Editing an antibody Fv against a BrnT family toxin

The target is a BrnT family toxin from the Microgenomates group, possibly a single domain of it: MTRIEINNLVWNDWNVEHVKKHGLTKRIIENAILNIKAFRYGYRARIVLICEFKGNFISIVVDRKTEGKYYIVTARSADRKERKLTI

The starting Fv, with heavy (H:) and light (L:) chains each numbered sequentially: VH: QVQLQQPGAELVMPGASVKLSCKASGYTFTDYDMHWVKQRPGEGLEWIGEILTKTDIINDNQKFKGKATLTVDKSSSTAYMQLSSLTSEDSAVYYCARYNSFIVDGDRMDYWGQGTSVTVSS VL: DIQMTQSPSSLSASLGGKVTITCKASQDVRNYLAWYQHKPGKGPRLLIHYASRLQPGIPSRFSGSGSGRDYSFSISNLEPVDIATYYCLQGYSTFTFGAGTKLELK

Computed backbone of the complex, before any changes:
């Protein structure tokens, strides 16, 4: 997986508010997801994307949906283990 | 009531630095991000950048890279912008603005400070 | 970077009249477009966000519309308190203000 189109991201008031708890916004996440540095598969249909935005690493968890859509499950600043995946 | 308090004026020497403050009250500081905006005399508004107050992530206007440094002090609910290597081009009013992003497509700068007038003496 | 072309740069209109201001973006800004009123000595005041959403507390004589690259802002039933400079702001990836429109009453 090398790229995700912003138009294929699924947002609602629930996940917008959820990522804000982690100090992130829809706009910042959409910019970060254009620069994927590493990824791994998570539980079920989830993918963890390690993205870079303006020198910051952001961990974005998406659920794969039908028709190439991706639901934003959560996002947060990447931890040290996640940042090491980008090397 | 939401307030963003800025000092009214700063007089500074060319080549020096100045650190502008924006003290927030009436809301939870880390729930909202902070933006900075410049206006030179007789000119329009210009976006400098934003800082995500919970994470310290900065998204700035490339024009101000190396000129403006954005920081926050969570314990005092205060945002700061440091302007370095001051020239006459930096003489302007500088505003801070709170960014509301809680609702899908509801993003906006909903509250503004009154601005700090910076004068770089020659 | 996204450029914003705001028109006109200034205008004069009569009390009770209607004015329209436009902003054109250099690319699609997906309705991340706001309108601000700015009076000397005060911070800017948000009027409209997301192209057409009126901020709470703002009179309904202010309106916005548009999509894609093309956005419009109108004030109907003009009052003396509407003398100000008006700015559009795009907020799609970064933030860019239009150059502003100075409104005067005849």
């Amino acid at each position: 997986m090398t790229r995700i189109e912003i138009n294929n991201l699924v947002w609602n008031d629930w996940n917008v508010e959820h990522v804000k708890k982690h100090g992130l916004t829809k706009r910042i996440i959409e910019n970060a997801i254009l620069n994927i540095k590493a990824f791994r598969y998570g539980y079920r249909a989830r993918i963890v994307l390690i993205c870079e935005f303006k020198g910051n690493f952001i961990s974005i968890v998406v659920d794969r949906k039908t028709e190439g859509k991706y639901y934003i499950v959560t996002a947060r600043s990447a931890d040290r283990k996640e940042r090491k995946l980008t090397i | 009531q939401v307030q963003l308090q800025q000092p009214g004026a700063e007089l500074v020497m060319p080549g020096a630095s100045v650190k502008l403050s924006c003290k927030a009250s009436g809301y939870t500081f880390t729930d909202y991000d902070m933006h900075w905006v410049k206006q030179r005399p007789g000119e329009g508004l210009e976006w400098i950048g934003e800082i995500l107050t919970k994470t310290d992530i900065i998204n700035d206007n490339q024009k101000f890279k190396g000129k403006a440094t954005l920081t926050v002090d969570k314990s005092s609910s205060t945002a700061y912008m440091q302007l370095s290597s001051l020239t006459s081009e930096d003489s302007a009013v500088y505003y801070c603005a709170r960014y509301n992003s809680f609702i899908v497509d509801g993003d906006r700068m909903d509250y503004w400070g009154q601005g700090t007038s910076v004068t770089v003496s020659s | 970077d996204i450029q914003m072309t705001q028109s006109p740069s200034s205008l004069s209109a009569s009390l009770g009249g209607k004015v329209t201001i436009t902003c054109k973006a250099s690319q699609d800004v997906r309705n991340y477009l706001a309108w601000y009123q700015h009076k000397p000595g005060k911070g800017p005041r948000l009027l409209i966000h997301y192209a057409s959403r009126l901020q709470p507390g703002i009179p309904s004589r202010f309106s916005g519309s548009g999509s894609g690259r093309d956005y419009s802002f109108s004030i109907s039933n003009l009052e003396p308190v509407d003398i100000a400079t008006y700015y559009c702001l795009q907020g799609y990836s970064t933030f860019t203000f239009g150059a502003g429109t100075k409104l005067e009453l005849k």

All structures and binding outcomes here are computed predictions, not measurements.

What does H:Y99S do in CDR-H3? Result: Predicted binding is far weaker. Tyrosine only grazes target R27, yet the serine variant cannot be placed reliably. The ring may support the binding loops from within.

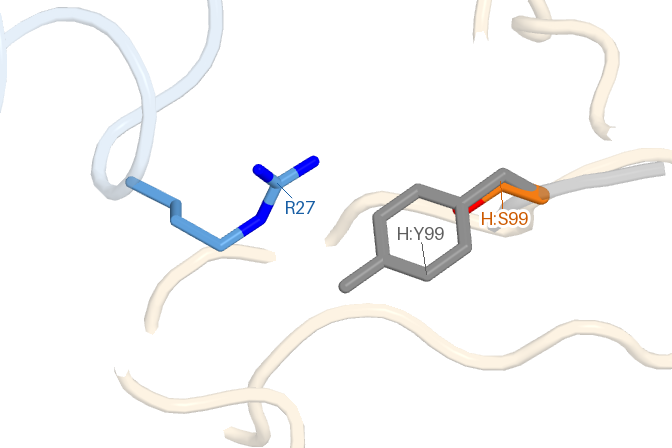
H:Y99S overlaid on the parent pose near target R27, with the old side chain gray, the new orange and target residues blue. Here and below, any dashes link polar atoms that lie close in one sampled model; the text follows the consensus of the predictions, so the two can differ.

What about H:Y99G? Result: This variant ranks far lower. Glycine removes the side chain beside target R27 and leaves the pose uncertain, consistent with a structural role for tyrosine.

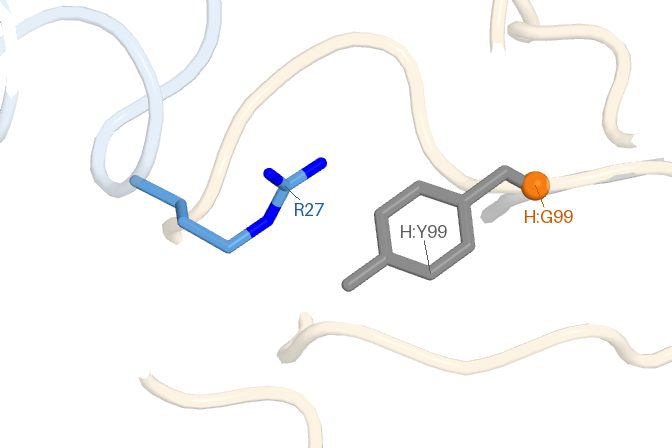
H:Y99G overlaid on the parent pose near target R27.

How does H:S101T + L:F95L, in the two CDR3 loops, fare? Result: The modelled interface deteriorates sharply. In the parent sequence, serine rests against target T25 and phenylalanine against R27. The variant has no dependable pose, and either the added methyl or the lost ring could be responsible.

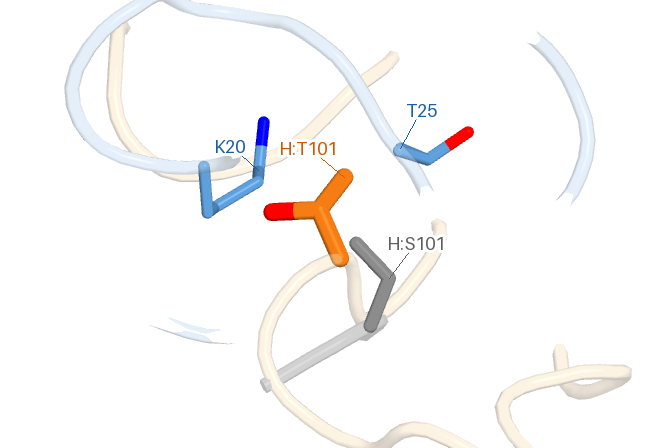
H:S101T overlaid on the parent pose near target K20 and T25.

What follows from H:T55S + H:D105Y, in CDR-H2 and CDR-H3? Result: Predicted binding is stronger, and this becomes the parent sequence. Serine keeps threonine's contact with target G23 and adds a hydrogen bond to its backbone. Tyrosine gives up aspartate's salt bridge to target K26 and finds no steady partner, while H:V104 gains contact with W11. That bridge appears dispensable, but neither edit can be credited alone.

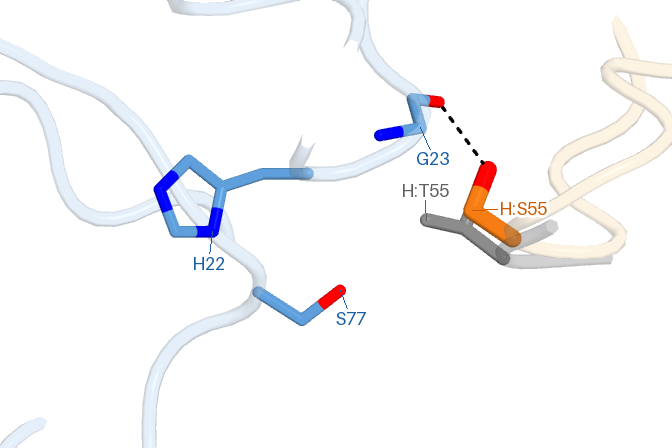
H:T55S with target H22, G23 and S77.

How does H:D31A affect CDR-H1? Result: The ranking is essentially unchanged, so the parent stays. Both residues hydrogen-bond to target K20 through their backbone, which probably makes the carboxylate unnecessary.

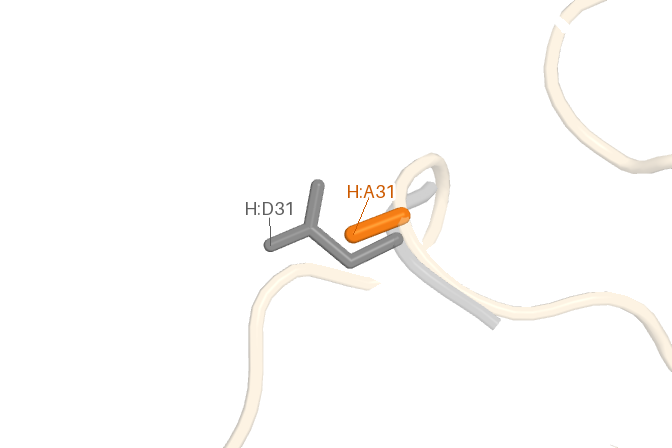
H:D31A, with no target residue close enough to draw.

What happens with H:I103S in CDR-H3? Result: The edit is predicted to strengthen binding and is carried forward. Isoleucine lies against target D13, whereas serine only brushes D13 and V16, and H:S101 regains contact with T25. Removing a bulky hydrocarbon from beside an acid may let the loop settle.

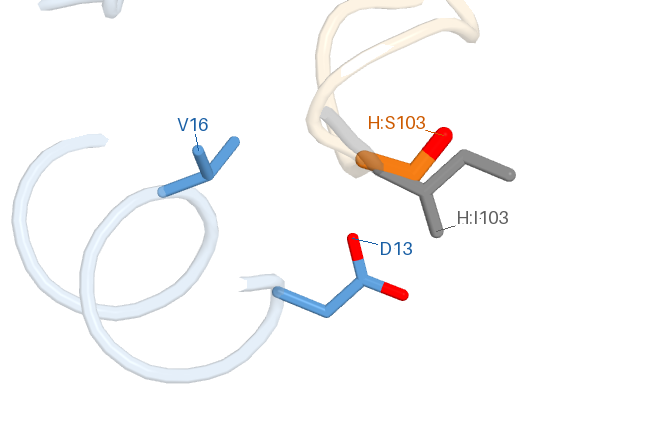
H:I103S with target D13 and V16.

How does H:L52I + H:Y99F, in CDR-H2 and CDR-H3, compare? Result: It ranks lower. Isoleucine keeps leucine's contact with target I28 but trades L24 for G23, while phenylalanine, like tyrosine, skims R27. H:D60 gains a salt bridge to target K54 and H:S101 swaps its T25 contact for a hydrogen bond to K20. However, the H:D33 salt bridge to K20 and the H:K54 bond to the K21 backbone disappear, and these losses may outweigh the gains.

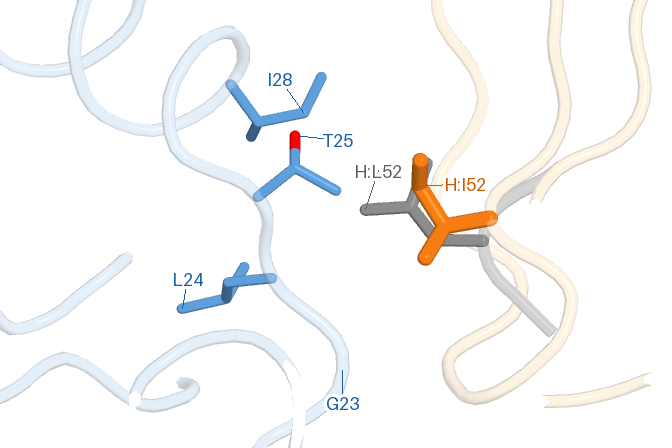
H:L52I with target G23, L24, T25 and I28.

What does H:F102L do in CDR-H3? Result: The modelled interface improves, giving a new parent sequence. Phenylalanine touches target E17 and K20; leucine touches only K20, whose side chain gains a hydrogen bond from the H:T30 backbone. The smaller residue may fit better along the lysine's hydrocarbon stem.

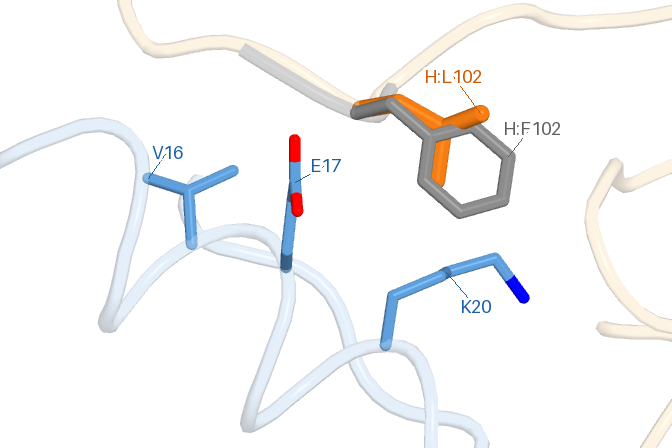
H:F102L with target V16, E17 and K20.

What comes of H:L102F + L:F95I? Result: The pair is expected to reduce affinity greatly. Phenylalanine still meets target K20, but isoleucine hardly reaches R27, which the L:F95 ring lay against. The pose shifts, breaking the links from H:T30 and H:D33 to K20 and from H:K54 to K21. The drop exceeds what undoing H:F102L would suggest, so L:F95I probably contributes.

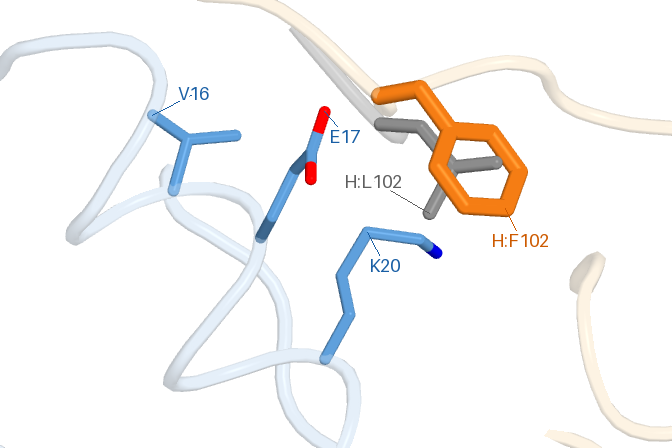
H:L102F with target V16, E17 and K20.

What about H:Y99L + L:Y92F, in the two CDR3 loops? Result: Predicted binding is much weaker. Leucine remains marginal to target R27. L:Y92 nestles against R27 and N31, hydrogen-bonding to E30 and, through its backbone, to R27. Phenylalanine instead touches I6 and makes a backbone bond to N31. Lacking a hydroxyl, it cannot bond to E30, although losing the H:Y99 ring could also explain the drop.

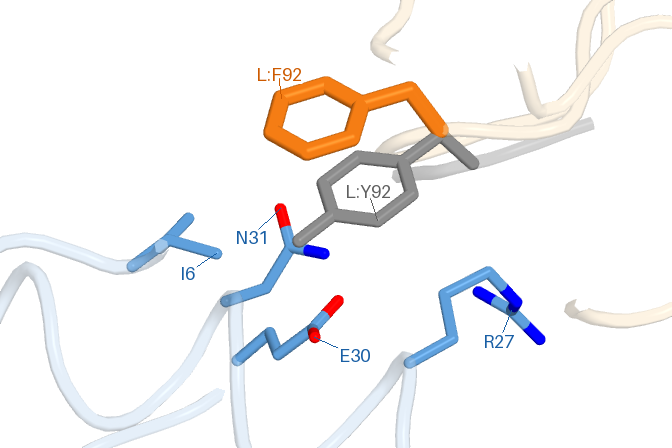
L:Y92F with target I6, R27, E30 and N31.

How does H:S103A fare? Result: Predicted binding holds level, and serine stays. Both residues sit at the fringe of target D13 and V16, suggesting that the earlier gain owes more to removing isoleucine than to adding a hydroxyl.

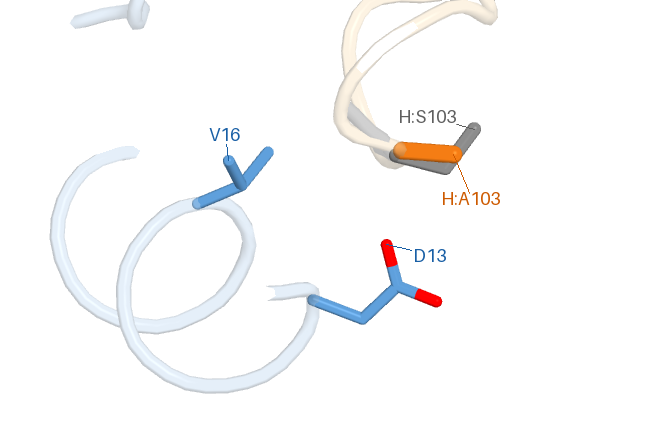
H:S103A with target D13 and V16.

What does H:Y99E do? Result: The variant ranks far lower. The Fv adopts a different pose, in which glutamate leaves target R27, hydrogen-bonds to Y43 and forms a salt bridge with R44. These contacts apparently cannot replace the original arrangement.

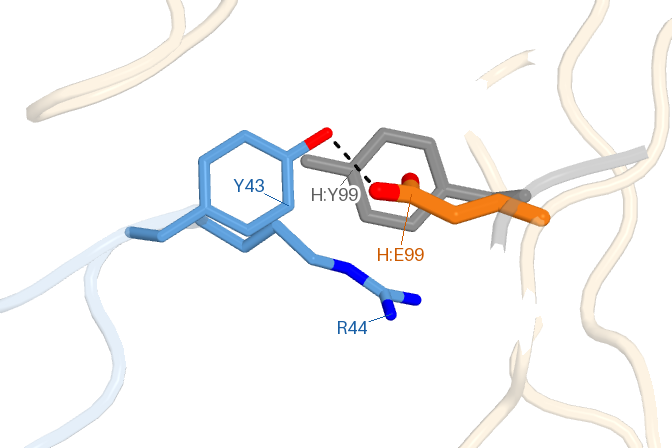
H:Y99E with target Y43 and R44, the old binder overlaid on the new pose.

What follows from H:S103N + L:S93A, in the two CDR3 loops? Result: Expected affinity is about the same, and neither edit is kept. Asparagine reaches target D13 more fully than serine and hydrogen-bonds to it. Alanine, like the serine it replaces, only grazes R27 and N31. The extra bond brings no evident net benefit.

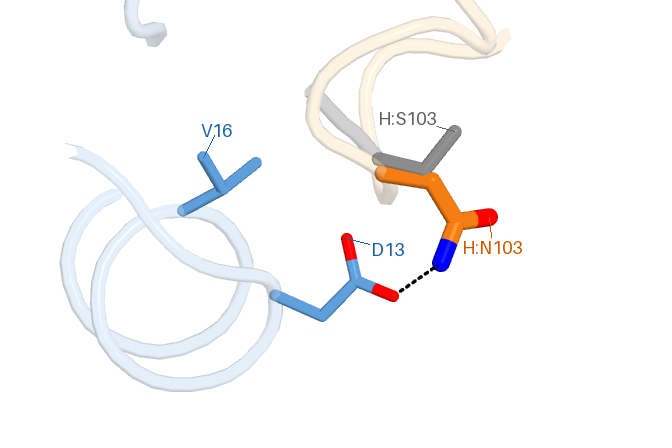
H:S103N with target D13 and V16.

How does H:S101L + L:F95W compare? Result: The modelled interface deteriorates severely. The parent's contacts with target T25 and R27 give way to an unreliable pose. Both replacements are larger, so crowding is plausible at either site.

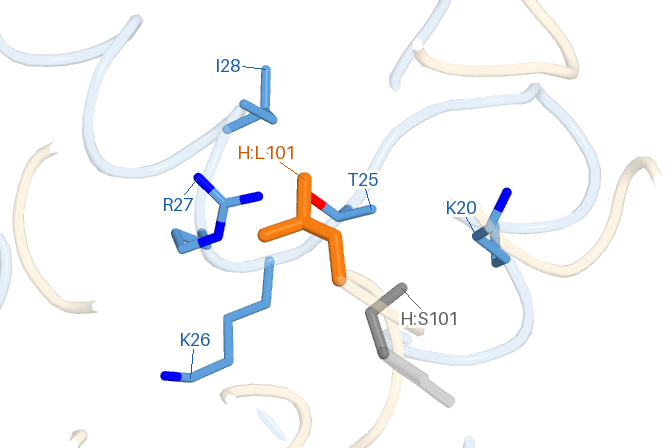
H:S101L overlaid on the parent pose near target K20, T25, K26, R27 and I28.

What happens with L:Y92H in CDR-L3? Result: The ranking barely moves, and tyrosine stays. Histidine keeps the hydrogen bond to target E30 but loses the R27 contacts, its backbone bonding to N31 instead. The L:S93 backbone takes over the bond to R27 and L:Y32 gains one to E30, which may compensate.

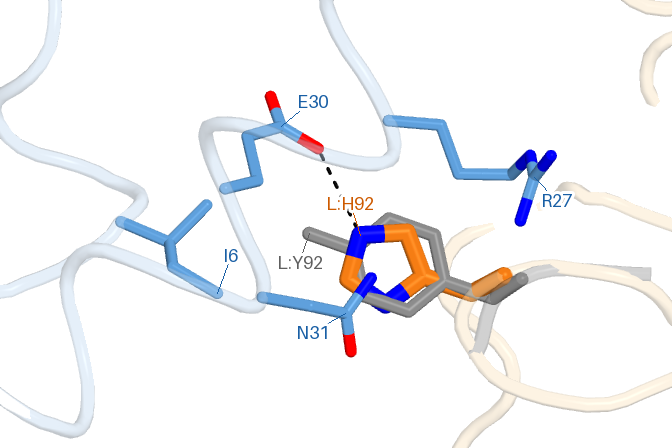
L:Y92H with target I6, R27, E30 and N31.

What does L:Y32F do in CDR-L1? Result: It is predicted to weaken binding greatly. Tyrosine hydrogen-bonds to target K26, which phenylalanine scarcely touches. R27 also loses its salt bridge with H:D107 and its contacts with L:Y92, so this hydroxyl seems to steady a wider network.

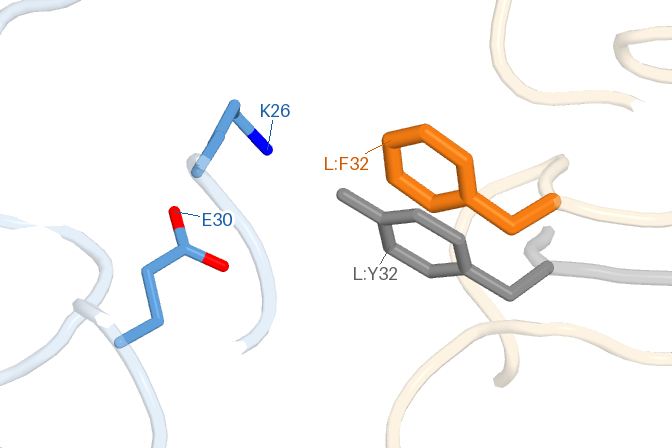
L:Y32F with target K26 and E30.

What comes of H:L102F + H:V104R in CDR-H3? Result: Predicted binding is weaker. Arginine keeps valine's contacts with target W11 and N12 but replaces its backbone hydrogen bond to D13 with a salt bridge. Phenylalanine still meets K20, while the H:T30 bond to K20 and the L:Y92 packing against R27 are lost. Restoring phenylalanine could itself account for the decline, so arginine's effect is unclear.

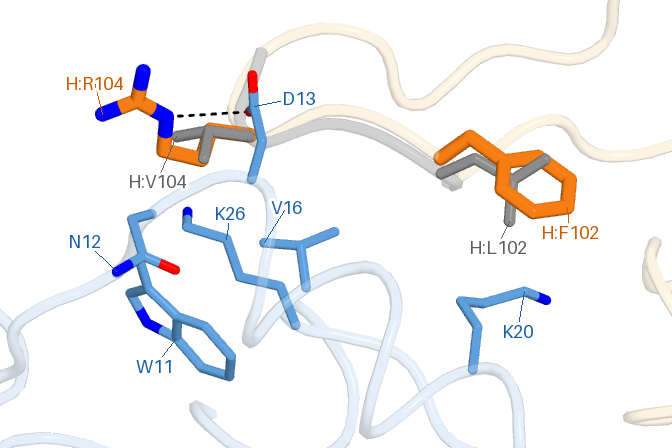
H:V104R + H:L102F with target W11, N12, D13, V16, K20 and K26.

The best design carries H:T55S + H:F102L + H:I103S + H:D105Y and ranks far higher than the start, with a confidently predicted interface: VH: QVQLQQPGAELVMPGASVKLSCKASGYTFTDYDMHWVKQRPGEGLEWIGEILTKSDIINDNQKFKGKATLTVDKSSSTAYMQLSSLTSEDSAVYYCARYNSLSVYGDRMDYWGQGTSVTVSS VL: DIQMTQSPSSLSASLGGKVTITCKASQDVRNYLAWYQHKPGKGPRLLIHYASRLQPGIPSRFSGSGSGRDYSFSISNLEPVDIATYYCLQGYSTFTFGAGTKLELK

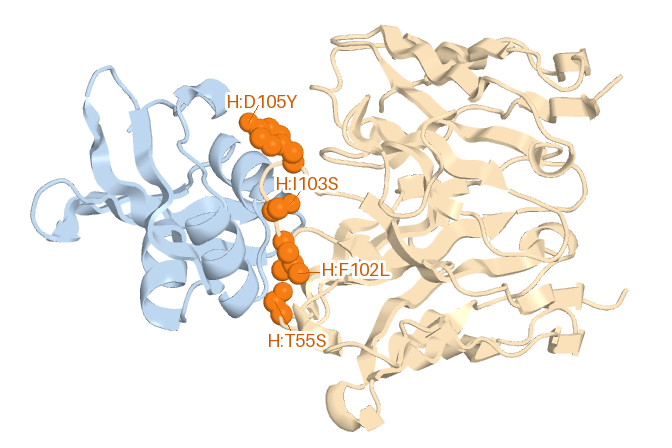
The final complex, target pale blue and binder pale orange, with side chains that differ from the start as orange spheres.

The predictions favor a binder that surrounds the basic residues on the target's helices. Target K20 takes an acid at H:D33, a backbone bond from H:T30 and leucine rather than phenylalanine at H:102. Target R27 takes acids at H:E50 and H:D107 and the ring of L:F95, which is replaced only in paired edits that all rank far lower. Target K26 calls for the L:Y32 hydroxyl, and E30 suits a hydrogen-bonding ring at L:92, either tyrosine or histidine.

Around this core, the models favor keeping H:K54 and H:S55 bonded to the backbone of target K21 and G23, the small H:S101 against T25, and H:V104 against W11, N12 and D13. Serine or alanine suits H:103, and asparagine appears tolerated. The predictions argue against bulky hydrophobic residues at H:102 and H:103, against stripping the L:Y32 hydroxyl, and against replacing H:Y99, which seems essential to the modelled fit despite its faint contact with the target.